The target was a DUF4242 domain-containing protein from the Terrabacteria group.

Target sequence: MPSYLVETFLARGAAGERQAREQRASSAAEALTRAGTRVRFGGSIHLPEDEICFFTFEAPSGREAALVAQRADLEPLRVVEAVSSIETTACLADRKEHPR

Starting nanobody, numbered sequentially along the chain: QVQLVESGGGLVQPGGSLRLSCAASGFTFRGTAMNWVRQPPGKGLEWVSGIDRRGLTTTYADSVEGRFTIIRDNDKKMVYLQMTSLKTEDTAVYYCAREKVSFDGDPFPPLDVEGQGTQVTVSS

In silico complex, binder last:
């Protein structure tokens, strides 16, 4: 599945809020997956000086990444497809299910 | 609940000036890009101006560039539109709008227009 960054606002001193947001993102992704939309939460990256927090998701499209972020009450601002040289834990967990 | 309350409109002569205000509540204002749109009599909505969340990037429709200035105050949760050199074609109801989520490659994110607007009438 492609990876997406969901851009949100997070104030530079609000590190404690990030953990709660990650928990909501993970729970929303699990709920959508049970409902038939395959989405995985991969983690977040906070840029304190820009006051931006990116939440990473693997999803079939940006629409599903936006949906999970909205369900998680993250107040998403922008969704962009991303490619990373760093594999997420969710990506590693999914390696055994390769279509032939 | 999201609220956007516009004010500062009125009747002004051509060449005059007005400053519109928008009071925002019910969302994380500091994280949201804001815009002004207007509805001229008998026409649809027309985008006027936008400002990013930090106030570092401003954009303007060609018809208002050089005459209008968008400003935000994140501490007061306010957006302003300073209008100068007003023309009769600027007559409209003006609304502020927050940007909804945008997707990669979309130059025109959807705008959320919630308020009643403020009437600007430019007439001799």
């Amino acid at each position: 599945m492609p990876s997406y960054l969901v851009e949100t606002f997070l104030a530079r001193g609000a590190a404690g809020e990030r953990q709660a947001r990650e928990q909501r993102a993970s729970s929303a992704a699990e709920a959508l997956t049970r409902a038939g939309t395959r989405v995985r939460f991969g983690g977040s990256i906070h840029l304190p000086e820009d006051e931006i927090c990116f939440f990473t998701f693997e999803a079939p499209s940006g629409r599903e990444a936006a949906l999970v972020a909205q369900r998680a009450d993250l107040e998403p601002l922008r969704v962009v497809e991303a490619v990373s040289s760093i594999e997420t834990t969710a990506c590693l967990a999914d390696r055994k299910e390769h279509p032939r | 609940q999201v609220q956007l309350v516009e004010s500062g409109g009125g009747l002004v002569q051509p060449g005059g000036s007005l400053r519109l205000s928008c009071a925002a509540s019910g969302f994380t204002f500091r994280g949201t890009a804001m815009n002004w749109v207007r509805q001229p009599p008998g026409k649809g909505l027309e985008w006027v101006s936008g400002i990013d969340r930090r106030g570092l990037t401003t954009t303007y429709a060609d018809s208002v560039e050089g005459r209008f200035t968008i400003i935000r105050d994140n501490d007061k949760k306010m957006v302003y539109l300073q209008m100068t050199s007003l023309k009769t074609e600027d007559t409209a109801v003006y609304y502020c709008a927050r940007e909804k989520v945008s997707f990669d490659g979309d130059p025109f994110p959807p705008l959320d227009v919630e308020g009643q607007g403020t009437q600007v009438t430019v007439s001799s």

Every structure and outcome here came from computational prediction, and none was confirmed by experiment.

## Design 1: F103Y

We begin in the binder's CDR3 loop with F103Y, which scored below the starting design, our first baseline. F103 had rested against the target's helical residues G62, R63 and A66 and its strand residue V79. With tyrosine, the binder could not be placed with confidence. The only addition was a hydroxyl, so this largely nonpolar contact may have had no room or partner for it.

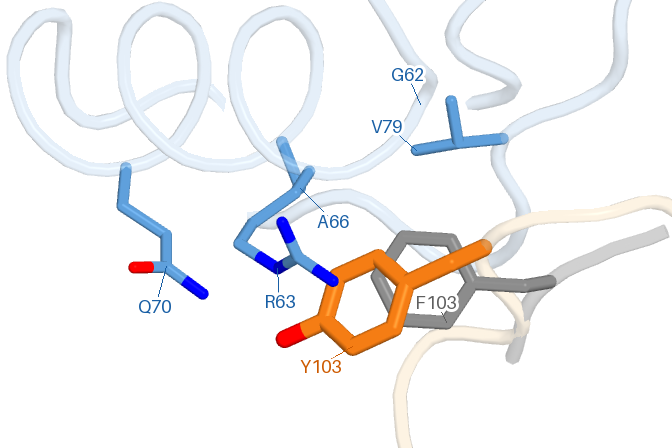
F103Y beside target G62, R63, A66 and V79, with the old side chain in gray, the new one in orange and target residues in blue. Here and below, any dashes link polar atoms that lie close in one sampled model; the text goes by what most predictions agree on, which may be fewer bonds.

## Design 2: V101G and F108T

With V101G and F108T together, predicted binding was weaker, and no dependable arrangement emerged. Binder V101 had leaned on target P76 and L77, while binder F108 had no lasting contact. Losing valine's hydrophobic surface was a plausible cause, although either change could have altered the shape of CDR3.

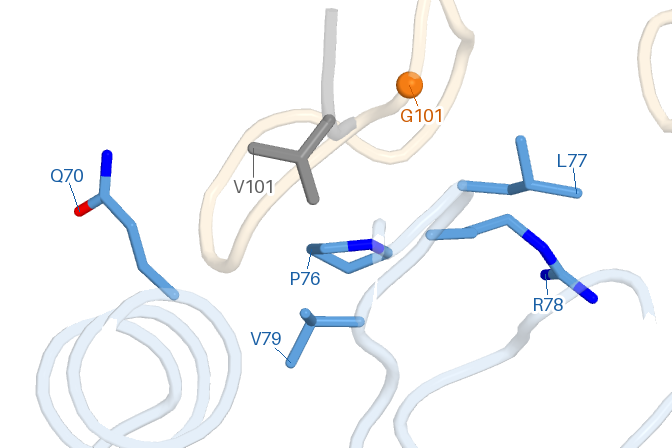
V101G near target P76, L77 and R78.

## Design 3: V101F and S102T

The pair V101F and S102T was predicted to destabilize the complex. Notice how binder S102 had held on: its backbone formed hydrogen bonds with the backbone of target L77 and V79, as neighboring strands do. The new binding geometry was uncertain. A ring replacing the compact valine, or a branch added at 102, might have disturbed that close approach.

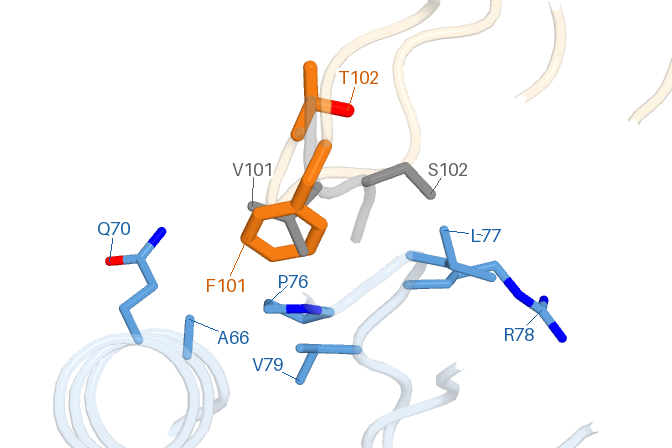
V101F and S102T alongside target P76, L77, R78 and V79.

## Design 4: T32A and R54K

Next came T32A in CDR1 and R54K in CDR2, and predicted binding was stronger. Binder T32 had only grazed target L77, and alanine made no consistent contact. Binder R54 gave up a salt bridge with target D50, leaving a lysine that merely brushed target E49 and D50. These contacts did not explain the gain. Both changes entered the baseline.

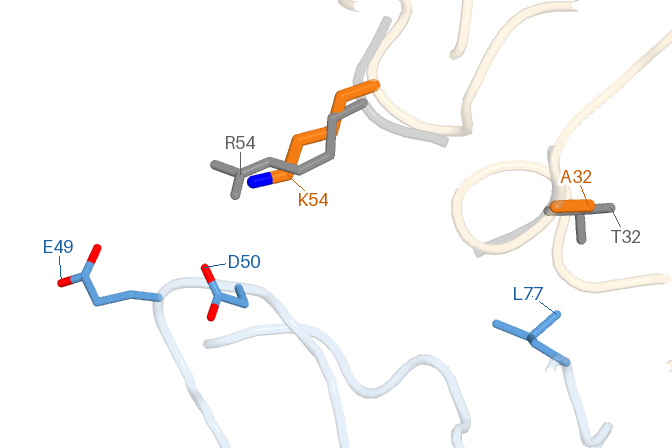
R54K and T32A with target E49, D50 and L77.

## Design 5: K54E and S102Q

Combining K54E with S102Q gave a design that scored far below the new baseline and had no reliable placement. Glutamate put a negative charge where lysine had approached the target's acidic E49 and D50, so repulsion was one candidate. Glutamine might also have upset the backbone pairing with target L77 and V79.

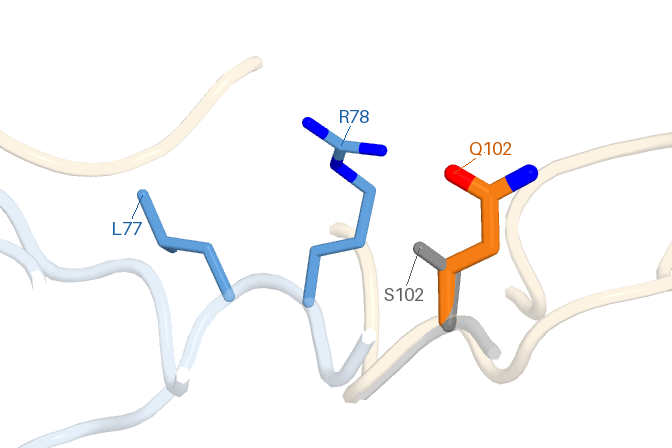
S102Q next to target L77 and R78.

## Design 6: A32Y

On its own, A32Y was predicted to destabilize the complex severely. The alanine had no regular target contact to lose, yet the binder's position became unclear. Since threonine here had already reached the edge of target L77, a much larger ring may have crowded the interface or the binder's own loops.

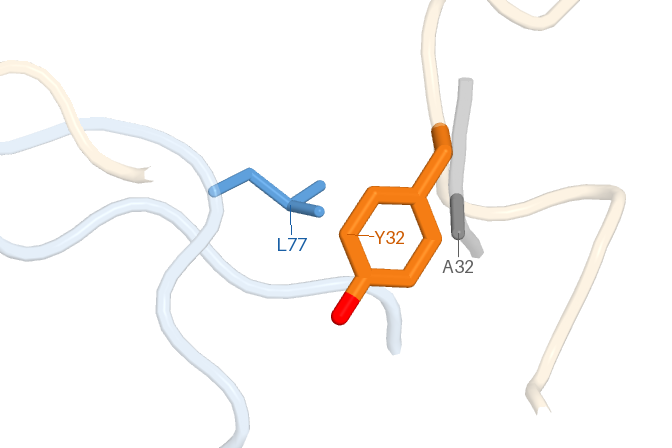
A32Y near target L77.

## Design 7: T28K and S102I

After T28K and S102I, predicted binding was much weaker. In CDR1, T28 had lain against target F9 and made hydrogen bonds to target E75, while S102 in CDR3 had paired with the target strand. No trustworthy structure resulted. A long lysine may have fitted poorly where threonine sat, or isoleucine may have strained the pairing.

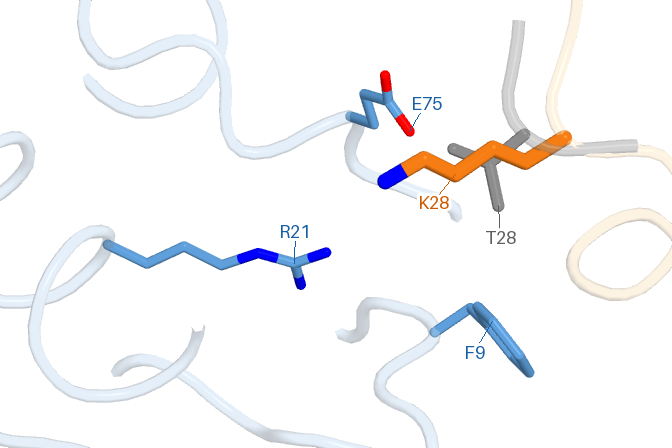
T28K among target F9, R21 and E75.

## Design 8: D104F

The single change D104F scored far below the baseline. Binder D104 had continued the strand pairing through a backbone hydrogen bond to target V79, and it sat against target V80. You might expect phenylalanine to suit a valine neighbor, but no convincing complex was predicted. Perhaps the ring was too large to let the backbones meet.

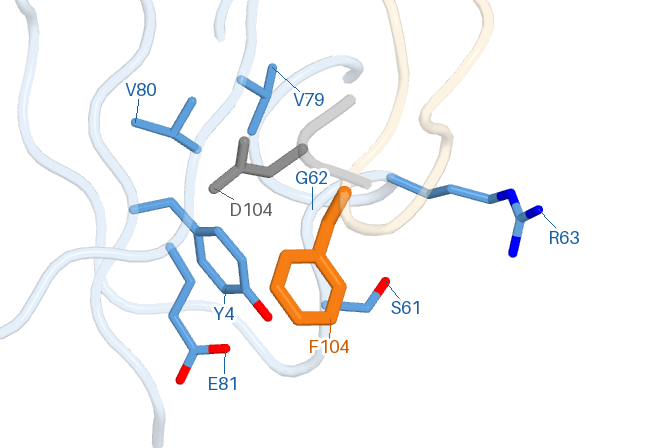
D104F laid onto the earlier design's pose, near target R63, V79, V80 and E81.

## Design 9: G31A and D104G

Together, G31A and D104G were predicted to destabilize the complex greatly, leaving its geometry unresolved. Binder G31 had skimmed target F9 and L77, where even a methyl group might have been awkward. Glycine at 104 could have loosened the backbone that bonded to target V79. The two effects could not be separated.

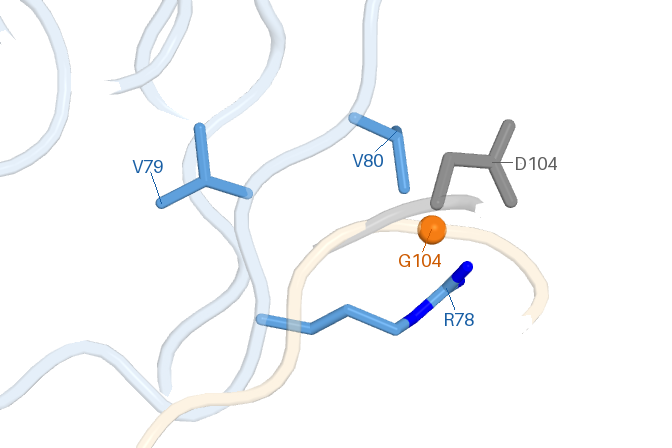
D104G beside target R78, V79 and V80.

## Design 10: V101Y

Predicted binding was weaker with V101Y alone. In the baseline, this valine had nestled against target P76, L77 and R78, whereas the tyrosine design found no clear seat. The result echoed the earlier design containing V101F and suggested that aromatic bulk suited this spot poorly.

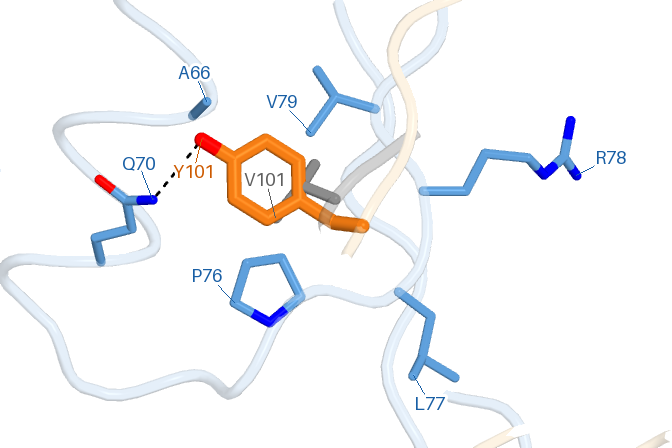
V101Y with target Q70, P76, L77 and R78.

## Design 11: S102G and D104S

A design carrying S102G and D104S scored well below the baseline, with no credible docking. Both positions had bonded to the target strand, at L77 and V79, through their backbones. Those atoms survive substitution, but side chains influence the shape a backbone adopts, so the segment may have become less ready to pair.

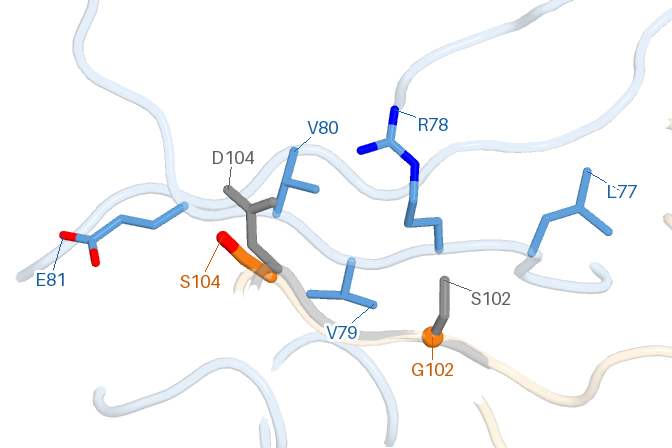
S102G and D104S along target L77 through E81.

## Design 12: D104K

Reversing a charge with D104K made predicted binding far weaker. The model was too uncertain to show what became of the contacts with target V79 and V80. With target R63 and R78 in this region, a positive charge may have been unwelcome. Still, neutral replacements had also fared badly, so aspartate's shape could have mattered too.

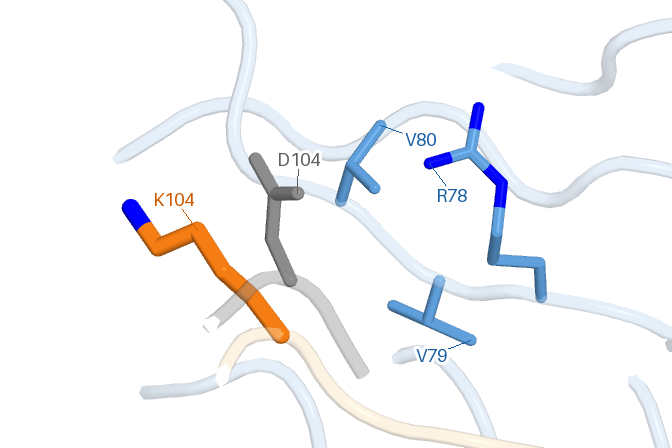
D104K near target R78, V79 and V80.

## Design 13: G105D and F108I

Further along CDR3, G105D and F108I were predicted to stabilize the complex. Glycine had made no persistent contact, but the new aspartate formed a salt bridge with R63 on the target helix. Binder position 108 had no steady partner before or after. The charge pair was the likelier explanation, though this design did not isolate it. Both changes were carried forward.

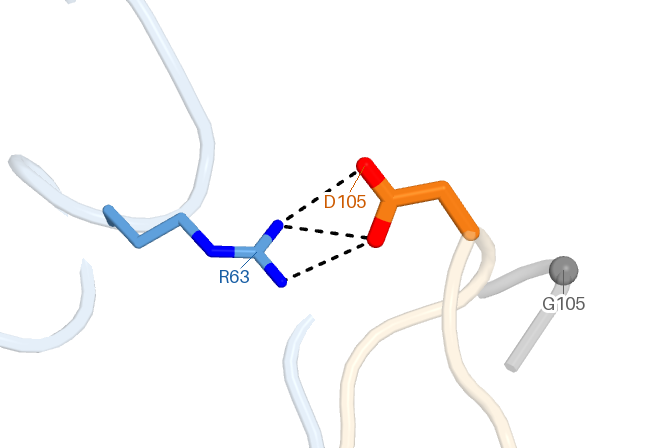
G105D with target R63.

## Design 14: D105W

With D105W, the design scored far below the updated baseline. Tryptophan lay against target G62, and the salt bridge to target R63 disappeared. Binder F103 also lost its contacts with those same two residues. The large ring apparently cost both a charge pair and part of a neighbor's fit.

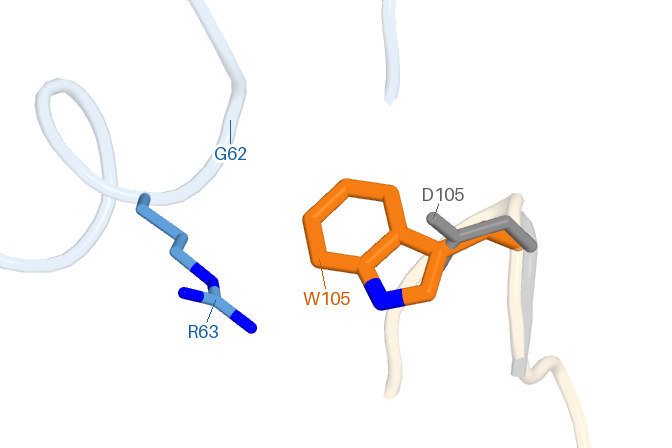
D105W beside target G62 and R63.

## Design 15: V101I and D104A

Pairing V101I with D104A weakened predicted binding. Isoleucine kept target P76 and reached target Q70, but let go of L77 and R78. Alanine preserved the backbone bond to target V79 and the contact with V80, while losing aspartate's hydrogen bond to the backbone of target E81. Elsewhere, binder R53 gained a salt bridge with target E51, which seemingly did not offset these losses.

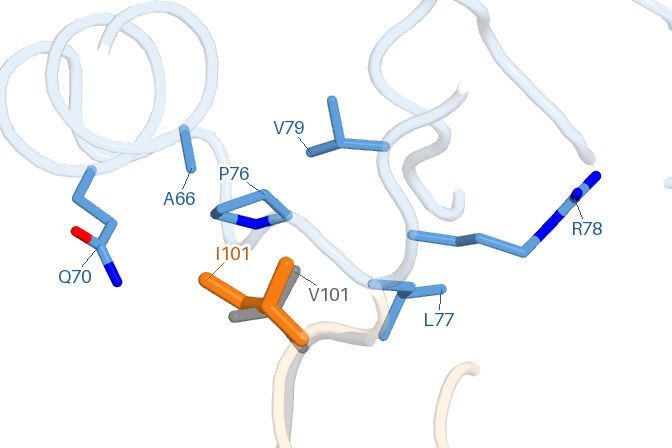
V101I among target Q70, P76, L77 and R78.

## Design 16: K100G

Near the start of CDR3, K100G made predicted binding much stronger, and it joined the baseline. Lysine and glycine alike only brushed target L77, so the local contact explained little. The differences lay elsewhere: binder R53 gained a salt bridge with target E51, and binder V101 stopped pressing on target L77 and R78.

Glycine's flexibility, or the removal of a long charged side chain, may have let the binder settle differently. Remember, though, that the same bridge had appeared in the previous design, so it did not guarantee a gain.

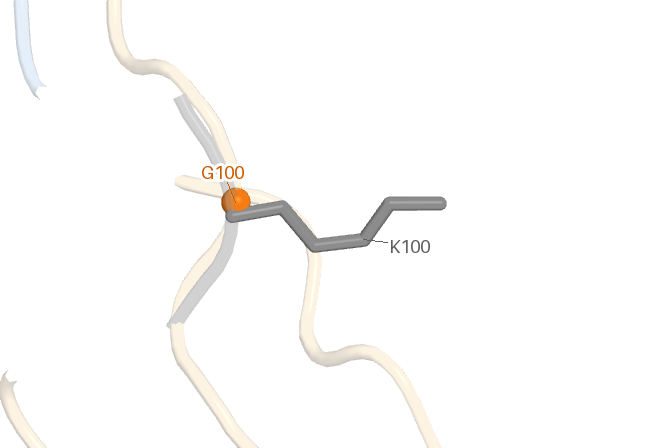
K100G, with no target residue close enough to be drawn.

## Design 17: G31T and G100N

Replacing two glycines through G31T and G100N was predicted to destabilize the complex sharply. Binder G31 had lightly touched target F9 and L77, and binder G100 just L77. Afterward, the binder's placement was doubtful. Either site may have needed glycine's small size or its freedom to adopt unusual backbone angles.

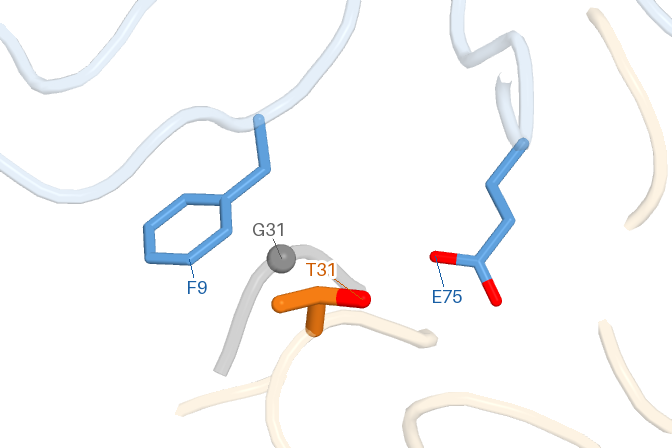
G31T near target F9 and E75.

## Design 18: K54R

Restoring arginine with K54R left predicted binding about the same, so lysine stayed in the baseline. Arginine made a hydrogen bond to the backbone of target D50, where lysine had only skirted target E49 and D50. Either basic residue seemed acceptable. That hinted that T32A had driven the gain in design 4, although the binder had changed since then.

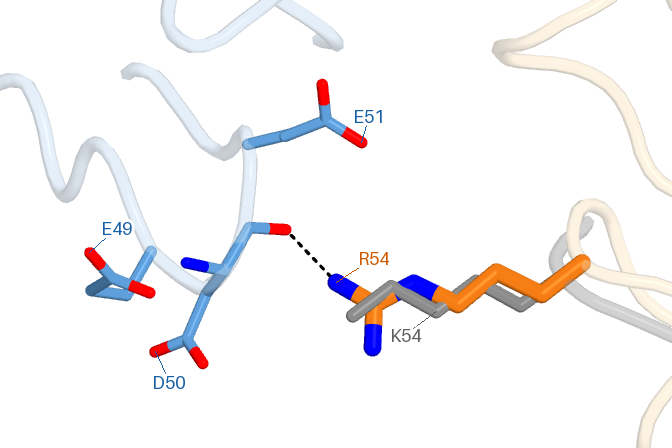
K54R alongside target E49, D50 and E51.

## Design 19: D105A

D105A scored below the baseline. The salt bridge to target R63 was gone, and alanine offered no stable contact in its place. Because this change added no bulk, it tested the acidic group more cleanly than tryptophan had, and it supported a contribution from the bridge.

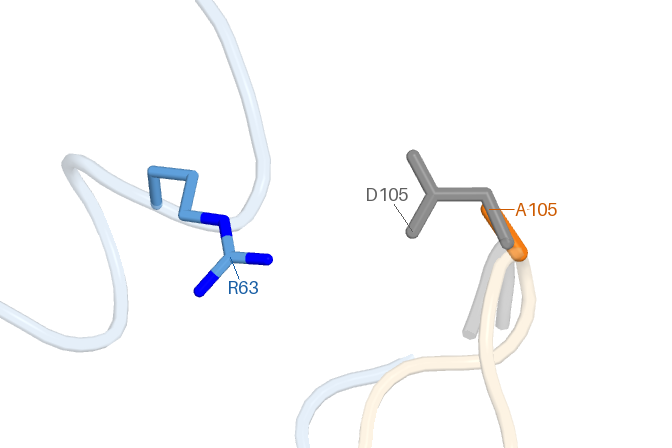
D105A with target R63.

## The overall best

Design 16 ranked highest and scored far above the start. It carried T32A, R54K, K100G, G105D and F108I, and its interface was predicted with confidence.

Final sequence: QVQLVESGGGLVQPGGSLRLSCAASGFTFRGAAMNWVRQPPGKGLEWVSGIDRKGLTTTYADSVEGRFTIIRDNDKKMVYLQMTSLKTEDTAVYYCAREGVSFDDDPIPPLDVEGQGTQVTVSS

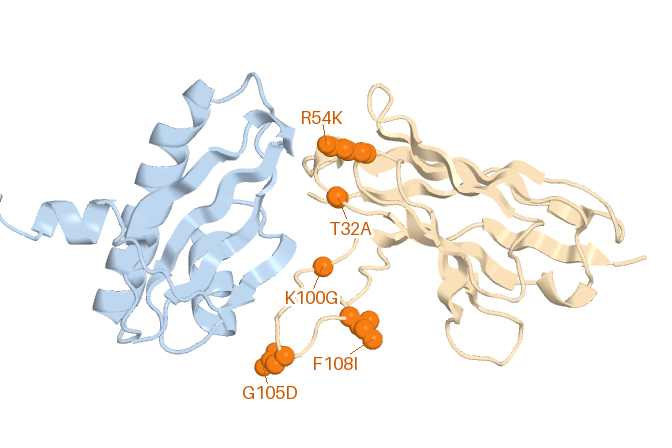
The whole final complex, with the target in pale blue, the binder in pale orange and side chains that differ from the start as orange spheres.

## What this target wanted from a binder

So what should you take away? The predictions favored a CDR3 that paired with the target's strand, through backbone bonds from binder S102 and D104 to target L77 and V79. Aspartate at 104 also reached the backbone of target E81. Serine was retained at 102, though its replacements were only tested alongside other changes. Around that pairing, the preferred binder residues were a compact valine at 101 against target P76, phenylalanine at 103 between the target's helix and V79, and aspartate at 105 facing target R63.

The other loops completed the modelled interface. Binder T28, R30 and R53 gathered around target F9, with the threonine hydrogen bonding to target E75 and both arginines forming salt bridges to target E51. Those arginines were never varied, so their importance rested on the structure alone. Lysine and arginine served about equally at binder position 54. Glycine was strongly favored over lysine at 100, and small residues appeared to suit 31 and 32.

On the binder, the predictions argued against tyrosine at 32, 101 or 103, phenylalanine or lysine at 104, and giving up the acid at 105, especially for a large ring. With less certainty, because the changes came in pairs, they also discouraged lysine at 28 and a negative charge at 54.